Antibody variants against the UPF0250 protein ENJ21_03155

The site on UPF0250 protein ENJ21_03155, from Gammaproteobacteria, mixes nonpolar side chains and exposed backbone with polar and charged loops. An antibody has to cover the nonpolar surface while replacing the hydrogen bonds that nearby groups would otherwise make with water. All structures here are computed, so every effect on binding is a prediction rather than a measurement.

Target: MRDDKTDNGAPEASDESLMKFPCEFSVKAMGKNEAGFDGLVVELMKAHCEIPEGAVKVRPSANDNYLSVTVTITAESKEQMDKIYQALSDHDKVIMAL

Starting antibody Fv: VH: QVQLVQSGAEVKKPGASVKVSCKASGYGFNRYKIHWVRQAPGQGLEWMGWIMPLLGTTNYAQKVQGRVTMTADTSTSTAYMDLRSLRSDDTAVYYCARIAVGGDDTVWGQGTTVTVSS VL: DIVMTQTPLSLSVTPGQPASISCKSSQSELDKNIKFVLYWYLQKPGQPPQLLIYEETLRASGVPDRFSGSGSGTDFTLKISRVEAEDVGIYYCMQLALQRLTFGQGTKVEIK

A model of the two together, with the target as the first chain:
């Protein structure tokens, strides 16, 4: 386990738990630590899902040059998740999506 | 402790296929991409692609697009790389790796030698 | 496609002397908006690559402080302040961008 979120020491998520839609899912995007990167991630995801109040957490990298944006959503289908990750993967400012 | 352990060496003829396995332990396999990287004898490192086990999504390097299939079995925490229509220039050591922005989460498998010869 | 160019490709060093390896990304020639993270690896003979530097300048756990990374934009440098026998191998820079990895050609470091 690890990332900047929660559940920590919790059992790993299995393929079956994600494949049982709807489910809670945290999407993480990394980019340069620049003004507006968190807003960009939200806008890219909003095209494909609802983003609840309080869903967004932001954490800088160890050298402060990169930003991790974690967005927790209710994932409704695999097709929805594929579109979200494609949108993030296609954007020049998104270095990595998890 | 985090580990990636790969299957053993393979010898193949041109035109055959090879399937290399990469068994993960010590972390949440489903959530993290597994990258595949190969290295021909005396040559540099060449990225082949990745799989994200949880969704089964993949991204392949252009050079191997159409000949490679990457899969994952989340019940055994094992990723697979299947390379088809082998040619002699596919002779290489094949590595799986988990790559992260932060360095502490990066881990490489031990490598699998694939030799393609007539 | 992004190309990572390393110079020199080979380096022969007297023990105890410094070494410097340069890595240049072609990113600005392709798309100036693409953001990336840069890494340095050492591959010793018969071993998988070993991470030395992540986030351009940070040493991975267990890496001696004689290794340092620097640079910004598209030009990056790995320095070894005093080369030791165990530093022999091939050094690679690697770029992570658009979720893809791109490696430099490698720099072979040998002891004179």
């Amino acid at each position: 386990m690890r990332d900047d979120k929660t559940d920590n020491g919790a059992p790993e998520a299995s393929d079956e738990s994600l494949m049982k839609f709807p489910c809670e899912f945290s999407v993480k995007a990394m980019g340069k630590n620049e003004a507006g990167f968190d807003g960009l991630v939200v806008e890219l995801m909003k095209a494909h899902c609802e983003i609840p109040e309080g869903a967004v957490k932001v954490r800088p990298s160890a050298n402060d040059n990169y930003l991790s944006v974690t967005v927790t959503i209710t994932a409704e289908s695999k097709e929805q998740m594929d579109k979200i990750y494609q949108a993030l993967s296609d954007h020049d400012k998104v270095i990595m999506a998890l | 402790q985090v580990q990636l352990v790969q299957s053993g060496a393979e010898v193949k003829k041109p035109g055959a296929s090879v399937k290399v396995s990469c068994k993960a332990s010590g972390y949440g396999f489903n959530r993290y991409k597994i990258h595949w990287v190969r290295q021909a004898p005396g040559q540099g490192l060449e990225w082949m692609g990745w799989i994200m086990p949880l969704l089964g999504t993949t991204n392949y390097a252009q050079k191997v697009q159409g000949r490679v299939t990457m899969t994952a079995d989340t019940s055994t925490s094992t990723a697979y790389m299947d390379l088809r229509s082998l040619r002699s220039d596919d002779t290489a050591v094949y590595y799986c790796a988990r790559i992260a922005v932060g360095g502490d989460d990066t881990v490489w498998g031990q490598g699998t030698t694939v030799t393609v010869s007539s | 496609d992004i190309v990572m160019t390393q110079t020199p490709l080979s380096l022969s060093v007297t023990p105890g002397q410094p070494a410097s390896i340069s890595c240049k990304s072609s990113q600005s020639e392709l798309d100036k908006n693409i953001k990336f993270v840069l890494y340095w690896y050492l591959q010793k003979p018969g071993q998988p690559p070993q991470l030395l530097i992540y986030e351009e300048t940070l040493r991975a756990s267990g890496v001696p402080d004689r290794f340092s990374g620097s640079g910004s934009g598209t030009d990056f440098t790995l320095k070894i302040s005093r080369v030791e026998a165990e530093d022999v191998g091939i050094y690679y820079c690697m770029q992570l961008a658009l979720q893809r990895l791109t490696f430099g050609q490698g720099t072979k470091v040998e002891i004179k």

Numbering is sequential along each chain, and antibody residues are marked heavy or light. At the start, the heavy chain meets target Phe25, Met30, Met81 and Tyr85, while the light chain covers target Asn63, Tyr66 and much of the stretch from Asp92 to Ala97. Each variant is built on and compared with the baseline, the best design so far.

Light Leu98Arg is predicted to bind better and becomes the baseline. In CDR-L3, the leucine only grazes the target loop around Asp92. Arginine forms a salt bridge with that aspartate, hydrogen bonds to the backbone of target Asp90, and pairs its own backbone with that of target Ile95. A long, positive side chain appears to suit this acidic loop, even though light Lys35 loses its salt bridge to target Glu34.

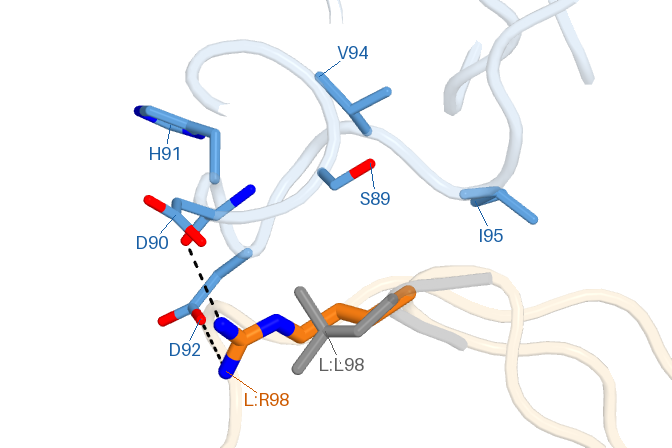
Light Leu98Arg beside target Asp90, Asp92 and Ile95, with the old side chain gray, the new one orange and target residues blue. In every panel, a dashed line is a polar contact in that particular model; the discussion ignores those that don't recur across predictions.

Light Tyr54Asp with light Leu58Lys ranks worse. The framework tyrosine brushes target Ala62, whereas aspartate makes no lasting contact. In CDR-L2, leucine rests against target Ala62 and Asn63, but lysine keeps only Ala62. Target Asn63 also trades a hydrogen bond with light Glu55 for one with light Thr57. Thinner coverage of this loop may explain the result.

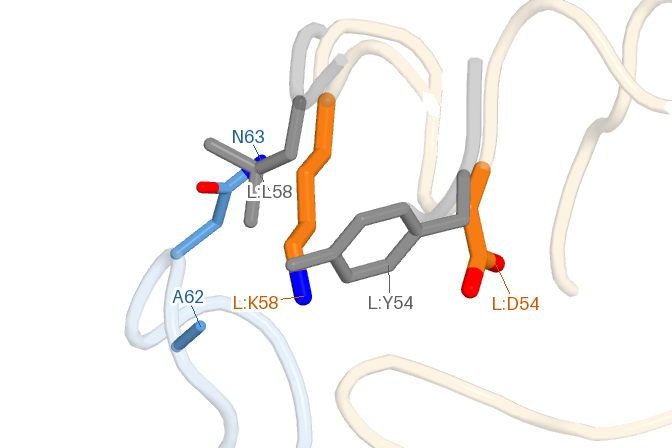
Light Leu58Lys and Tyr54Asp with target Ala62 and Asn63.

Light Ile34Leu is predicted to be harmless, ranking about the same, and is not kept. Either isomer lies against target Asp92 from CDR-L1. Light Lys35 regains its salt bridge and light Arg98 bonds to the backbone of target Ser89, without evident benefit.

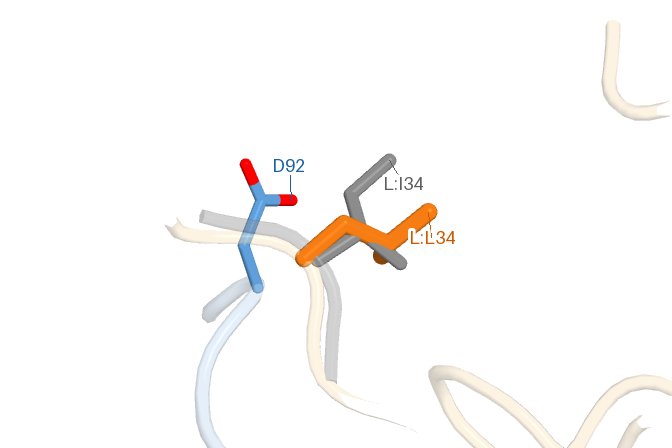
Light Ile34Leu next to target Asp92.

Heavy Gly28Arg with light Val37Leu brings a large predicted loss. Where glycine has no steady contact, the CDR-H1 arginine merely skims the target's acidic N-terminal segment. Light Val37 fits against target Tyr66 and Ile95, while leucine retains only Ile95. The antibody shifts, losing hydrogen bonds to target Tyr66 and Asn63. Added bulk may disturb the fit, but either mutation could be responsible.

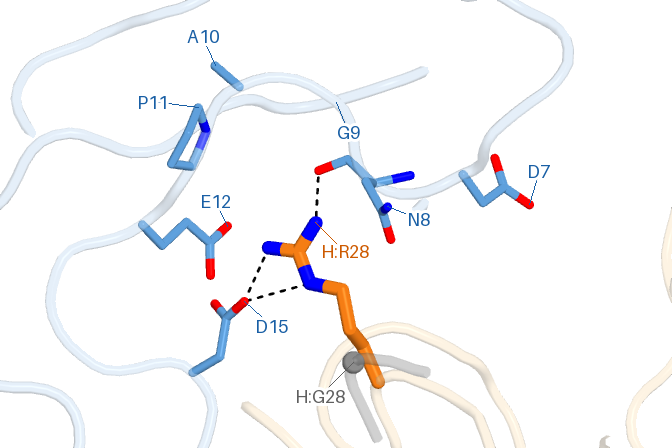
Heavy Gly28Arg with target Asp7, Gly9, Glu12 and Asp15.

The predicted effect of heavy Leu54His with light Tyr54Phe is neutral, and the baseline stands. Histidine in CDR-H2 covers target Met19 and Phe25 as leucine does, and phenylalanine remains at the fringe of target Ala62. The light-chain tyrosine's hydroxyl seems to contribute little.

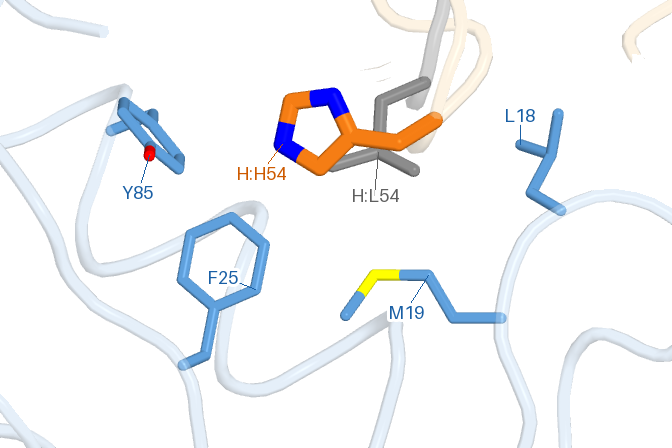
Heavy Leu54His among target Leu18, Met19, Phe25 and Tyr85.

Light Ile34Asp with light Phe36Leu is predicted to bind far worse. In the baseline, the isoleucine touches target Asp92 and the phenylalanine's backbone bonds to target Tyr66. The variant cannot be placed reliably on the target, so its contacts are unknown. Charge repulsion is plausible, since light Asp31 already sits near target Asp92, but removing the aromatic ring could also matter.

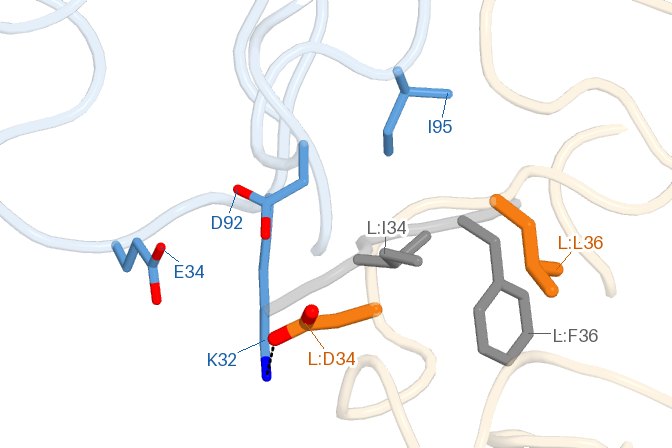
Light Phe36Leu and Ile34Asp with target Lys32, Glu34, Asp92 and Ile95.

Heavy Asn30Ile with heavy Lys33Asn ranks better, and both CDR-H1 mutations are carried forward. Heavy position 30 has no stable target contact before or after, and replacing the lysine removes a hydrogen bond to the backbone of target Ala97. Elsewhere, heavy Met52 settles against target Tyr85 and light Lys35 recovers its salt bridge. The benefit may be indirect, as contacts at the mutated positions do not explain it.

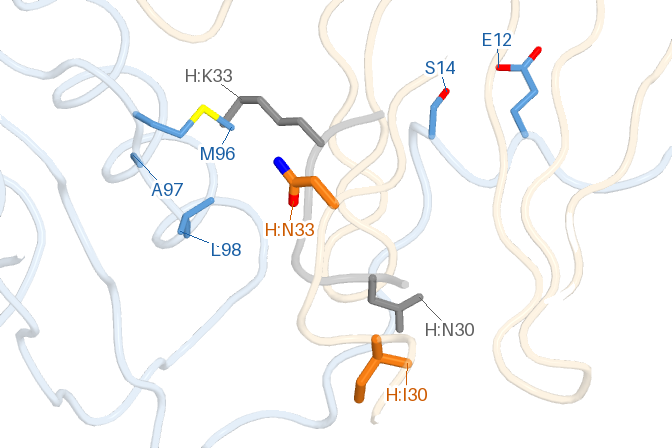
Heavy Asn30Ile and Lys33Asn with target Glu12, Ser14, Met96, Ala97 and Leu98.

Combining heavy Leu55Ile and light Phe36His is predicted to be harmful. Isoleucine still meets target Met81 and Tyr85, and histidine preserves the backbone hydrogen bond to target Tyr66. Light Asn33 slips off target Asp92, while light Thr57 gains a bond to target Asn63. These small changes leave the cause unclear.

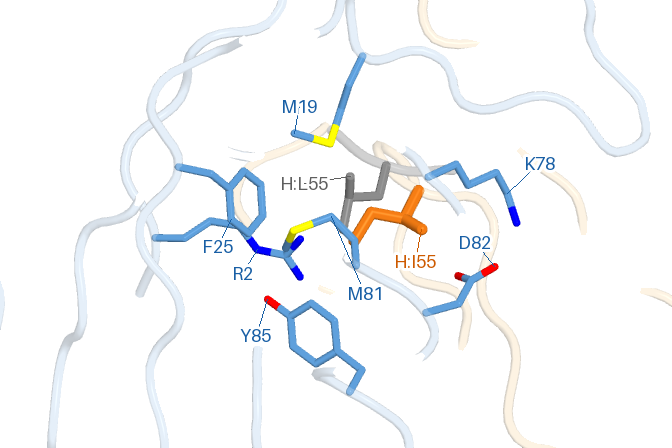
Heavy Leu55Ile near target Phe25, Met81 and Tyr85.

Light Arg98Ile has a negative predicted effect. Isoleucine keeps the contact with target Asp92 and the backbone pairing with target Ile95, but gives up the salt bridge and the hydrogen bond to target Asp90. This suggests that arginine's charged tip matters beyond simply filling the space.

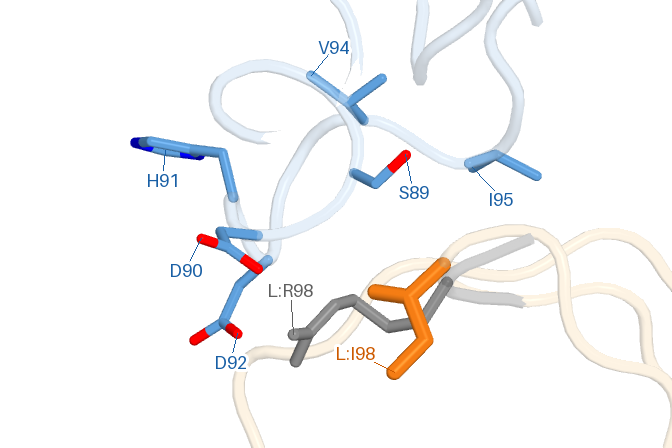
Light Arg98Ile beside target Asp90, Asp92 and Ile95.

Heavy Met52Val is predicted to bind worse. Methionine extends from CDR-H2 to the ring of target Tyr85, which the shorter, branched valine apparently cannot reach. The antibody moves and heavy Arg31 loses its bond to the backbone of target Ser26. New hydrogen bonds to target Ala97 and Asp82 do not seem to compensate.

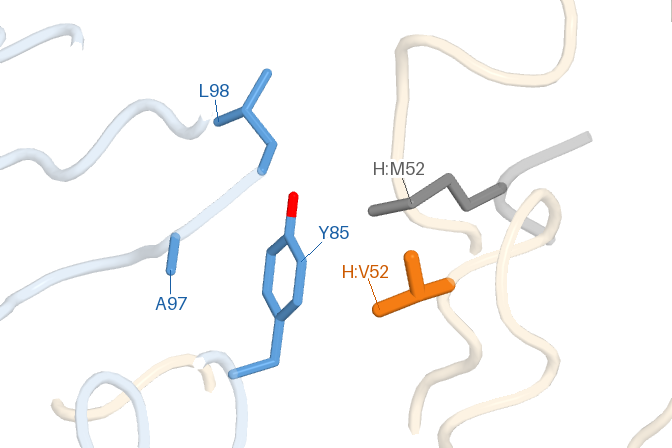
Heavy Met52Val with target Tyr85, Ala97 and Leu98.

Light Phe36Pro with light Arg98Lys gives a predicted loss. Lysine reproduces arginine's contacts, including the salt bridge, and proline keeps the backbone bond to target Tyr66. However, light Lys35 loses its backbone pairing with target Asp92, and light Leu96 leaves target Met96. Proline may constrain CDR-L1 unfavorably, though its effect cannot be separated from lysine's.

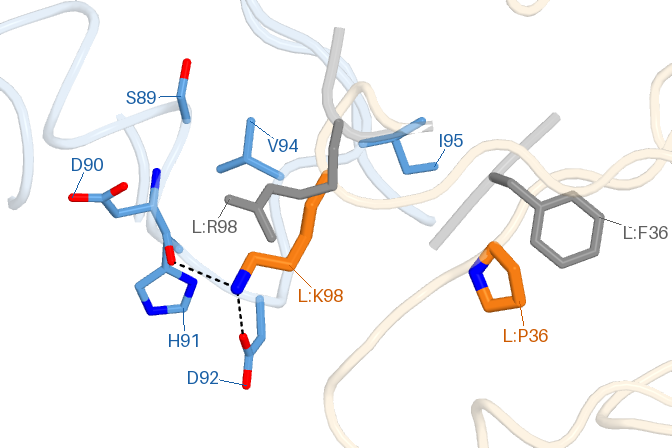
Light Arg98Lys and Phe36Pro with target Asp90, Asp92 and Ile95.

Heavy Met52Arg with heavy Gly102Ile gives a predicted gain, and both join the baseline. Arginine stays against target Tyr85 and adds a hydrogen bond to the backbone of target Ala97. In CDR-H3, where glycine has no steady contact, isoleucine nestles against target Met30, Ser61 and Tyr66. The added bond and nonpolar burial probably outweigh the hydrogen bonds lost by light Arg98 and Gln99, but neither mutation can be credited alone.

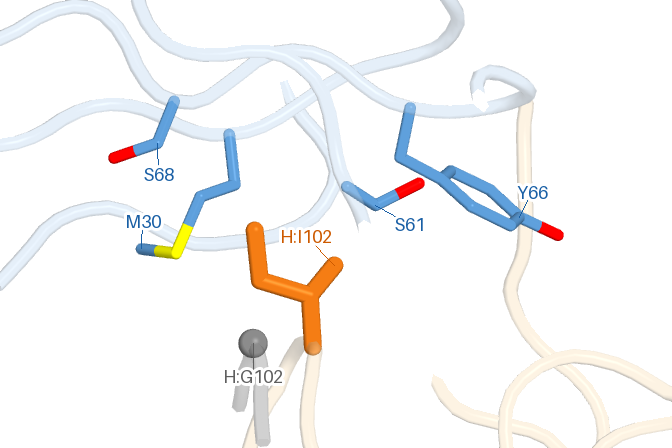
Heavy Gly102Ile among target Met30, Ser61, Tyr66 and Ser68.

Light Asn33Ser with light Glu55Asp leaves predicted binding about unchanged, so neither is kept. Serine turns a glancing contact with target Asp92 into a closer one with a hydrogen bond. Aspartate, shorter than glutamate, loses the bond to target Ser61 while retaining Asn63 and Tyr66. The effects may cancel.

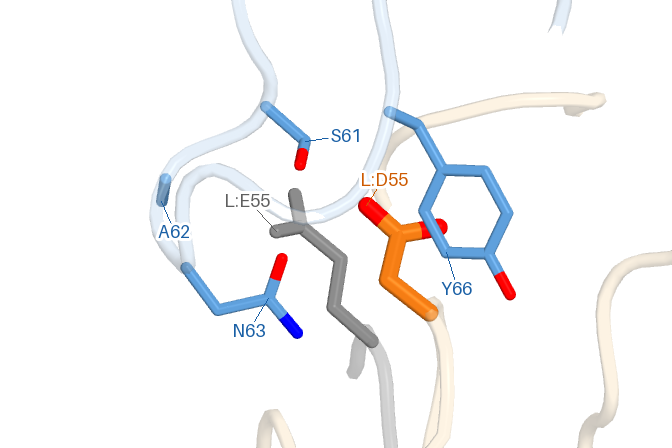
Light Glu55Asp with target Ser61, Ala62, Asn63 and Tyr66.

Light Val37Leu with light Arg98Leu ranks worse. Here light Leu37 keeps valine's contacts with target Tyr66 and Ile95, whereas light Leu98 forfeits the salt bridge and scarcely reaches target Asp92. The missing charge is the likelier cause, consistent with the single mutations at that position.

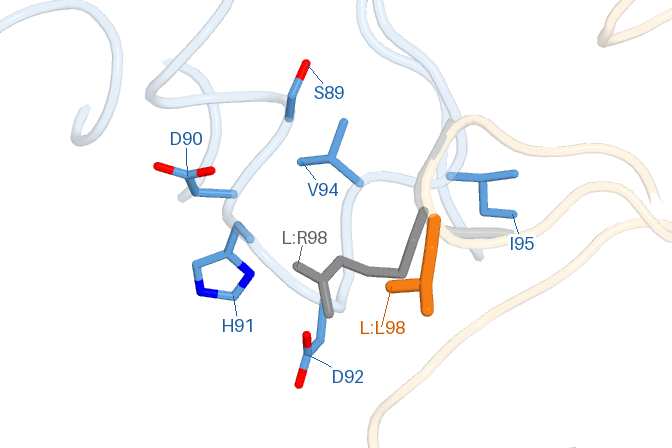
Light Arg98Leu beside target Asp90, Asp92 and Ile95.

Heavy Val101Leu with light Ala97Val ranks level with the baseline and is not adopted. Leucine extends the CDR-H3 contact from target Met30 and Met96 to Lys28 and Leu98, while light position 97 remains marginal to target Ile95. Heavy Arg31, however, leaves target Phe25 and sits near the like-charged target Lys28, which may offset the broader contact.

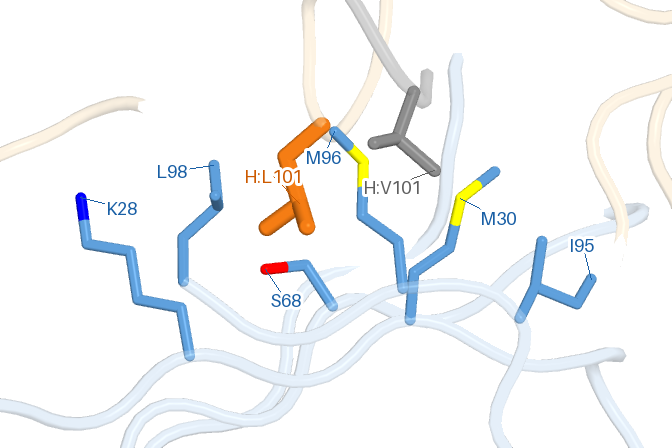
Heavy Val101Leu among target Lys28, Met30, Met96 and Leu98.

Light Glu56Phe is predicted to be harmful. Both side chains lie against target Tyr66 from CDR-L2, but only glutamate hydrogen bonds to it. The antibody shifts, and heavy Arg31 and Thr74 lose contact with target Phe25 and Leu18, respectively. That hydrogen bond may help set the orientation of the whole Fv.

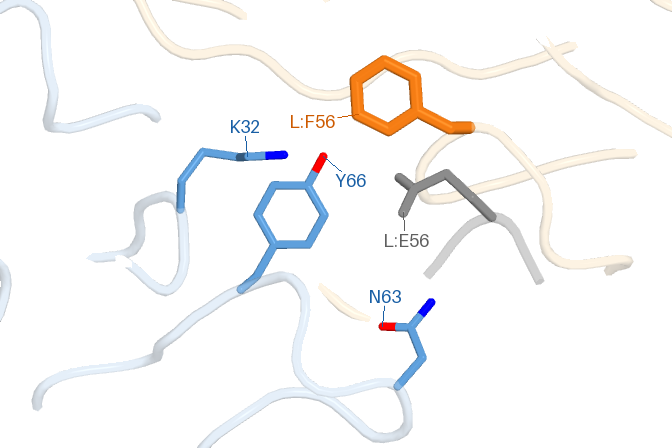
Light Glu56Phe with target Lys32, Asn63 and Tyr66.

The best design carries light Leu98Arg and heavy Asn30Ile, Lys33Asn, Met52Arg and Gly102Ile. It is predicted to bind far better than the start, and its interface is modelled with confidence.

Final antibody Fv: VH: QVQLVQSGAEVKKPGASVKVSCKASGYGFIRYNIHWVRQAPGQGLEWMGWIRPLLGTTNYAQKVQGRVTMTADTSTSTAYMDLRSLRSDDTAVYYCARIAVIGDDTVWGQGTTVTVSS VL: DIVMTQTPLSLSVTPGQPASISCKSSQSELDKNIKFVLYWYLQKPGQPPQLLIYEETLRASGVPDRFSGSGSGTDFTLKISRVEAEDVGIYYCMQLARQRLTFGQGTKVEIK

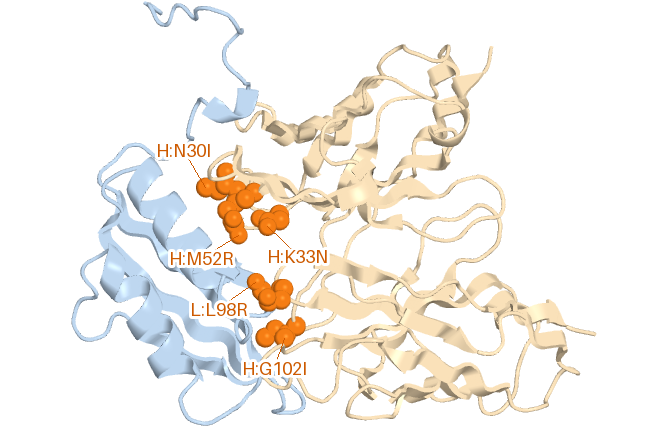
The whole final complex, with the target pale blue, the antibody pale orange and side chains that differ from the start as orange spheres.

On the light chain, the predictions favor arginine at position 98 facing target Asp92, and a hydrogen-bonding side chain such as glutamate at 56 facing target Tyr66. On the heavy chain, they favor a long side chain at 52 that reaches target Tyr85. Single mutations support each of these preferences. With less direct support, they favor nonpolar side chains at heavy 101 and 102 over target Met30, leucine at heavy 55 against target Met81 and Tyr85, and valine at light 37 against target Tyr66 and Ile95.

The predictions disfavor aliphatic residues at light 98, phenylalanine at light 56 and a short side chain at heavy 52. Paired mutations also suggest caution about adding an acid near target Asp92, replacing light Phe36 or thinning the contact with target Ala62 and Asn63. Every variant that visibly shifts the antibody ranks worse, so the predictions favor adding contacts within the existing orientation.